Side-chain changes in a minibinder against an SCP2 domain

This site asks a binder to cover a largely nonpolar surface of methionines and alanines while accommodating the acidic and basic side chains around it. The target is an SCP2 domain-containing protein from Alphaproteobacteria, and the binder is a helical miniprotein of 78 residues. All structures and outcomes come from computed models and their interface scores, and none is confirmed by experiment.

Target sequence: MTAARHAYASPGWCDAMRAILTALVDRHRHDFPDADFRMCEVVTAVPPDGGTVVLAARITGESVEFFDTEIDADVVVRGDHDAMLPAARLNRRRATPEENAAQAVHAMAMAKAGRVSMQGDMGKAPKPLLRVLAEMHDQLADITL

Starting binder sequence: HKLNPKQQAKKFLKEAEKLYEALDKGKEARILFKMLKEKVKEILEEEDEEKQKIILIEIIIVISSLIMALRQKIRNEQ

Step 1 combines E28D and K39I in binder helix 2, where Glu28 rests against target Pro97 and Lys39 against target Met108. The pair is far inferior to the start by the score. The binder can no longer be placed reliably, and the two effects cannot be separated here.

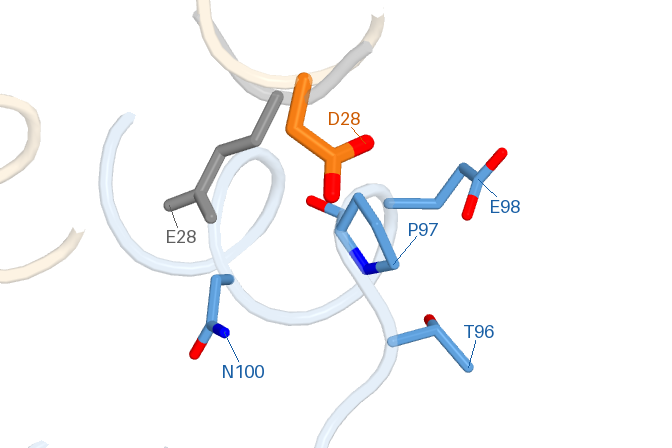
E28D overlaid on the earlier pose near target Pro97, Glu98 and Asn100, with the old side chain gray, the new one orange and target residues blue. In every panel, a dashed line is a polar contact in that particular model; the discussion ignores those that don't recur across predictions.

Step 2 makes V62Y and Q72E in helix 3, changing residues that touch target Met108 and Arg93, respectively. Together they are predicted to diminish binding sharply. No dependable binding mode emerges. The bulky tyrosine, the added charge or both could be responsible.

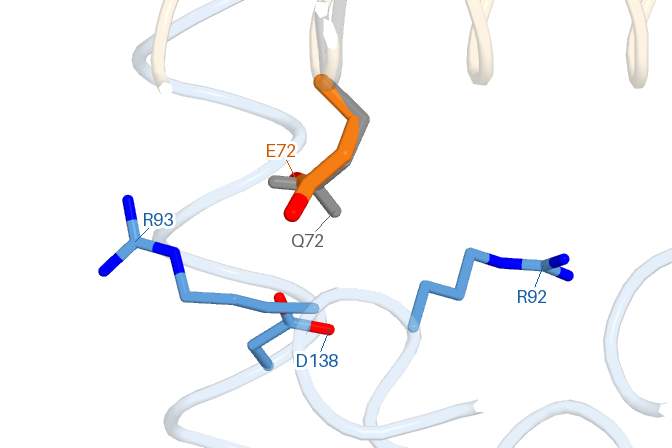
Q72E overlaid on the earlier pose beside target Arg92, Arg93 and Asp138.

In step 3, I60V shortens a helix 3 residue lying against target Met118. The score is essentially unchanged, and the mutation is not kept. Valine still reaches Met118, which suggests that isoleucine's extra carbon adds little.

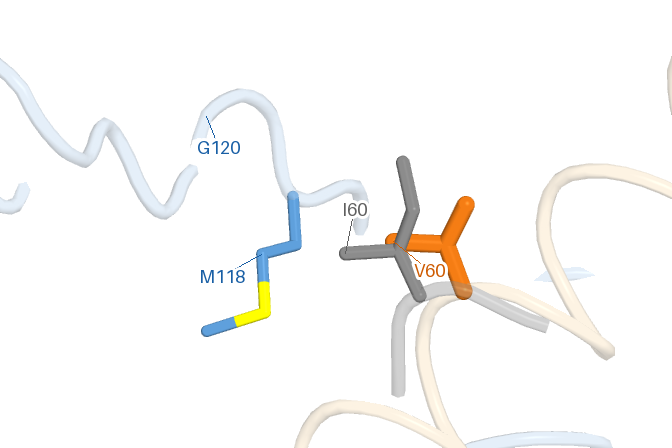
I60V with target Met118 and Gly120.

Step 4 introduces Q72W and R75F in helix 3. Both original residues touch target Arg93, and Arg75 also meets target Arg131 and Ala134 and forms salt bridges with Glu135 and Asp138. Predicted binding stays about level, and neither mutation is retained. Trp72 contacts target Arg93 and Ala134, while Phe75 contacts target Lys127 and Arg131, so aromatic packing may offset the lost salt bridges.

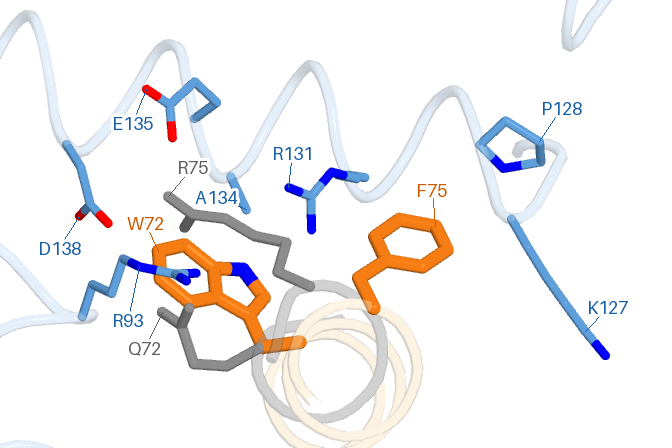
Q72W and R75F among target Arg93, Lys127, Arg131, Ala134, Glu135 and Asp138.

Step 5, E58L, replaces a helix 3 glutamate that touches target Met108. By the score, the variant is far inferior. Leucine keeps that contact, although binder Lys39 loses its own with Met108. A polar group at position 58 may help to position nearby side chains.

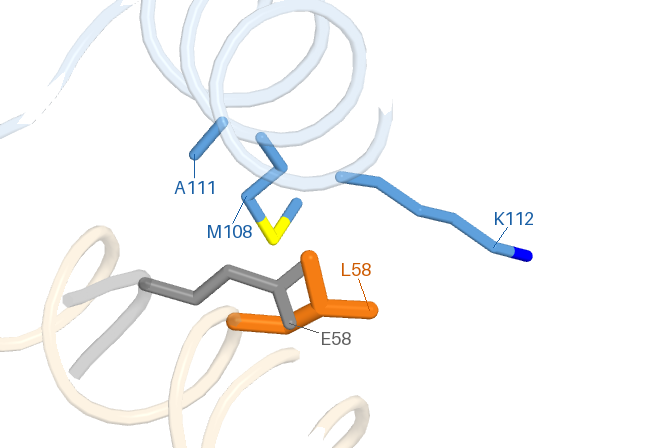
E58L with target Met108, Ala111 and Lys112.

Step 6 applies L32I to the helix 2 leucine that sits against target Ala101. This mutation is predicted to diminish binding greatly, and the binder's placement becomes uncertain. Isoleucine is the same size but branches nearer the backbone, so shape probably matters here.

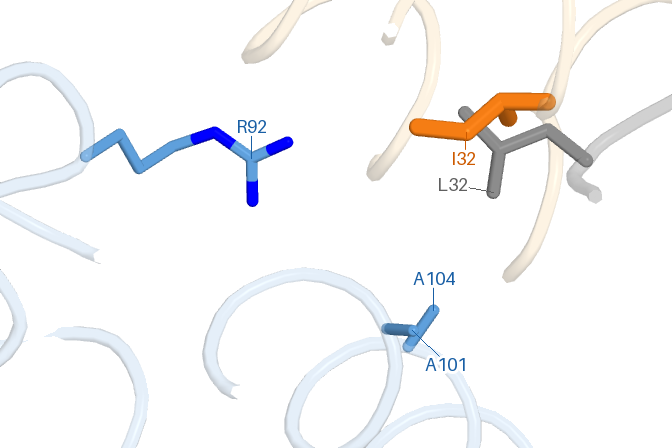
L32I with target Arg92, Ala101 and Ala104.

In step 7, R75K exchanges the binder arginine that pairs with target Glu135 and Asp138. The result is far inferior by the score. Lysine keeps both salt bridges but misses target Ala134, and binder Ile74 loses target Lys127 and Arg131. Reduced packing is a plausible cause, since preserving the charge does not suffice.

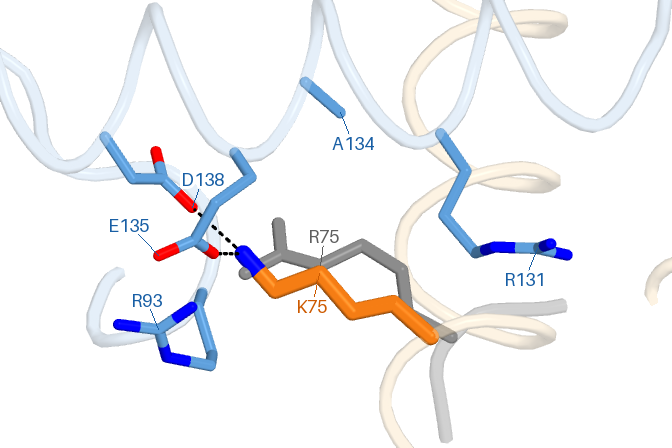
R75K with target Arg93, Arg131, Ala134, Glu135 and Asp138.

Step 8 makes I54E in helix 3, where isoleucine only grazes target Ala111 and Lys112. The change is predicted to diminish binding. Glu54 finds no lasting partner, while binder Leu32 and Glu58 lose target Ala101 and Met108, respectively. The isoleucine may support the interface indirectly.

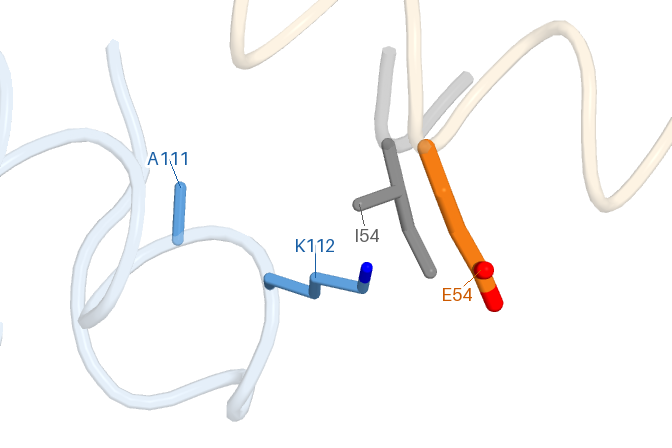
I54E with target Ala111 and Lys112.

Step 9, E28Q, neutralizes the binder glutamate beside target Pro97. It proves far inferior by the score and yields no trustworthy arrangement of the complex. Because glutamine has nearly the same size, the carboxylate itself is likely to matter.

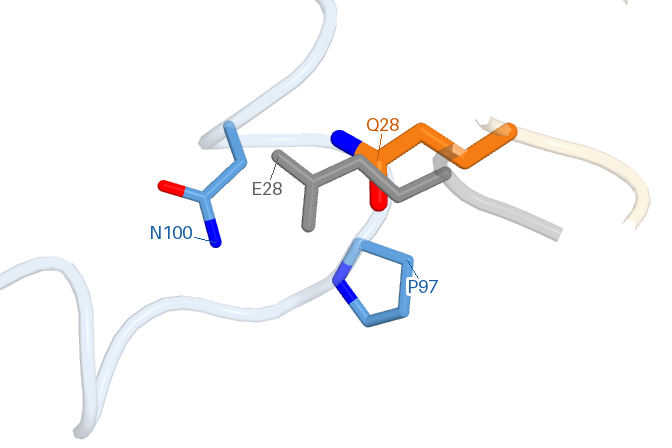
E28Q with target Pro97 and Asn100.

In step 10, L32N puts a small amide in place of the binder leucine touching target Ala101. Predicted binding is greatly diminished, and the model cannot dock the binder with confidence. Taken with L32I, this suggests a need for leucine's particular nonpolar shape.

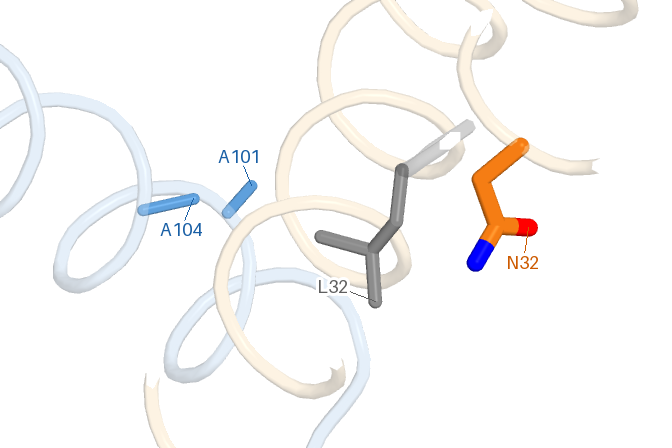
L32N with target Ala101 and Ala104.

Step 11, still from the starting sequence, makes E58Q at the glutamate adjoining target Met108. The variant is superior by the score and becomes the best design so far, so Gln58 is carried forward. It keeps the packing and adds a hydrogen bond to the Met108 backbone. The likely advantage is that an amide can donate such a bond, whereas a carboxylate or leucine side chain cannot.

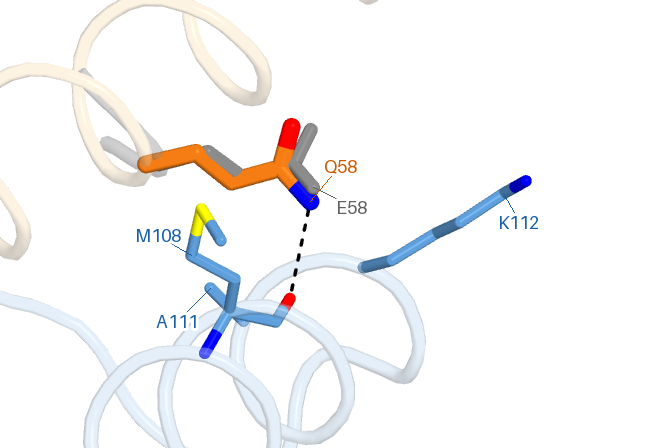
E58Q with target Met108, Ala111 and Lys112.

Step 12 adds I54R, replacing the binder isoleucine that brushes target Ala111 and Lys112. Against the best design so far, it is far inferior by the score. Arg54 makes no stable target contact, Gln58 loses its hydrogen bond, and binder Lys27 loses target Pro97. As both charges fare poorly, position 54 seems to prefer a nonpolar residue.

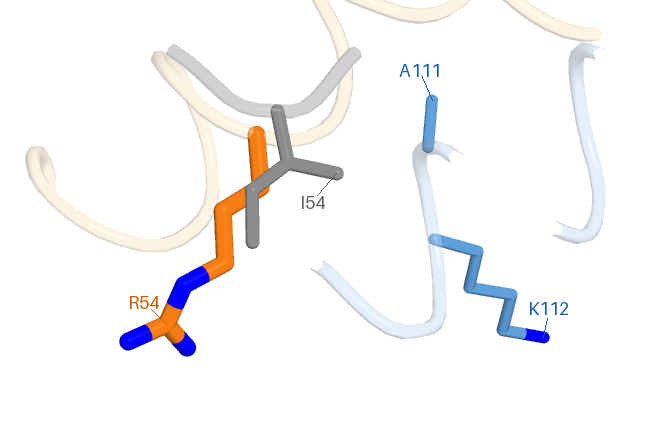
I54R with target Ala111 and Lys112.

Step 13 makes K39I alone, at the binder lysine lying on target Met108. It is predicted to diminish binding substantially. Isoleucine still touches Met108, while binder Ile67 loses target Leu130. These contacts do not readily explain so large an effect.

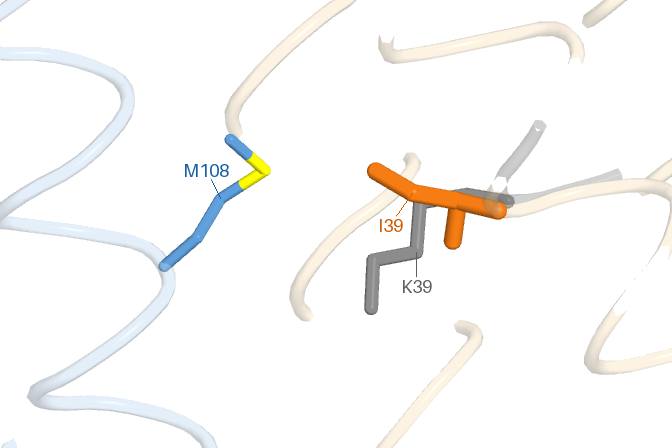
K39I with target Met108.

In step 14, V62P alters the helix 3 valine that contacts target Met108. This design is far inferior by the score and has no well-defined position on the target. Proline lacks a backbone amide hydrogen and probably distorts the helix. Like tyrosine earlier, it may also fit poorly in valine's place.

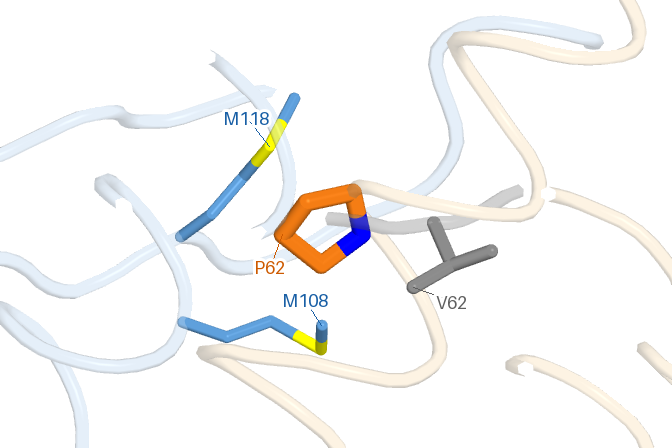
V62P overlaid on the earlier pose near target Met108 and Met118.

Step 15 joins Q58D with R71L in helix 3. In the best design so far, Gln58 hydrogen-bonds to target Met108, and Arg71 leans on target Lys127 and Leu130. The combination is predicted to diminish binding severely, leaving the interface unresolved. Aspartate cannot donate glutamine's hydrogen bond, but either mutation could account for the loss.

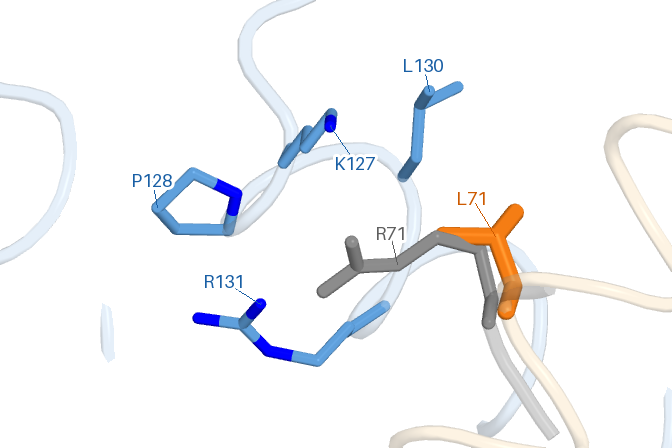
R71L with target Lys127, Pro128, Leu130 and Arg131.

Step 16 pairs A22E with R71G. Ala22 in helix 1 has no persistent target contact, whereas Arg71 touches target Lys127 and Leu130. The pair is predicted to boost binding greatly, and both mutations are kept. Glu22 forms a salt bridge with target Lys127, and Gly71 only skims target Leu130, Arg131 and Ala134. Binder Ile67 gains target Gly123, and binder Met68 gains target His137. Adding an acid and removing a bulky cation may both suit this basic patch, although neither mutation is tested alone.

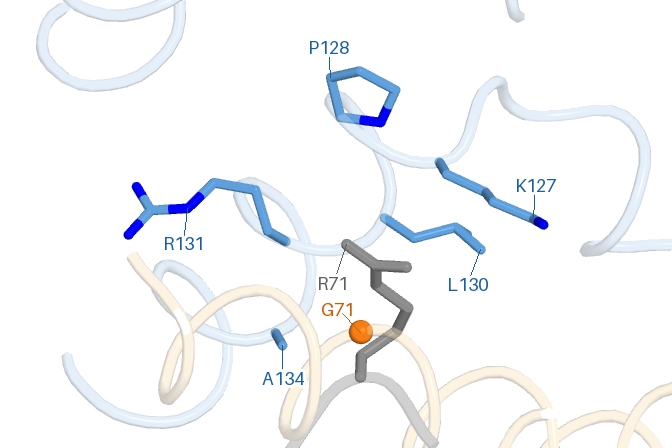
R71G with target Lys127, Leu130, Arg131 and Ala134.

The best design overall carries A22E, E58Q and R71G. It is far superior to the start by the score, and its interface is predicted with confidence.

Final binder sequence: HKLNPKQQAKKFLKEAEKLYEELDKGKEARILFKMLKEKVKEILEEEDEEKQKIILIQIIIVISSLIMALGQKIRNEQ

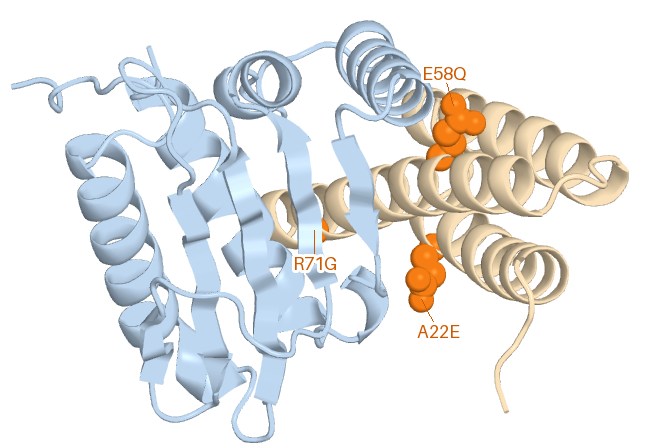
The final complex, with the target pale blue, the binder pale orange and the side chains that differ from the start as orange spheres.

The predictions favor a binder that covers the target's nonpolar surface with closely fitting side chains. Binder Ile31, Leu32 and Met35 gather on target Ala101, while binder Ile57, Ile60, Ile61, Val62, Ile67 and Met68 cover the region around target Met108, Met118 and Met122. Leucine is preferred at position 32, valine at 62 and isoleucine at the peripheral position 54, whereas position 60 accepts valine too. Beside target Met108, the favored polar residues are lysine at 39 and a hydrogen-bonding glutamine at 58.

Around this center, the predictions favor glutamates at binder positions 22 and 28, which pair with target Lys127 and Arg92 in the final model, with Glu22 accompanied by glycine at 71. Binder Gln72 and Arg75 engage target Arg93 and Asp138, although an aromatic pair there scores similarly in the starting design. The changes to avoid are a charge at position 54, isoleucine or asparagine at 32, isoleucine at 39, leucine at 58, proline at 62, lysine at 75 and loss of the negative charge at 28.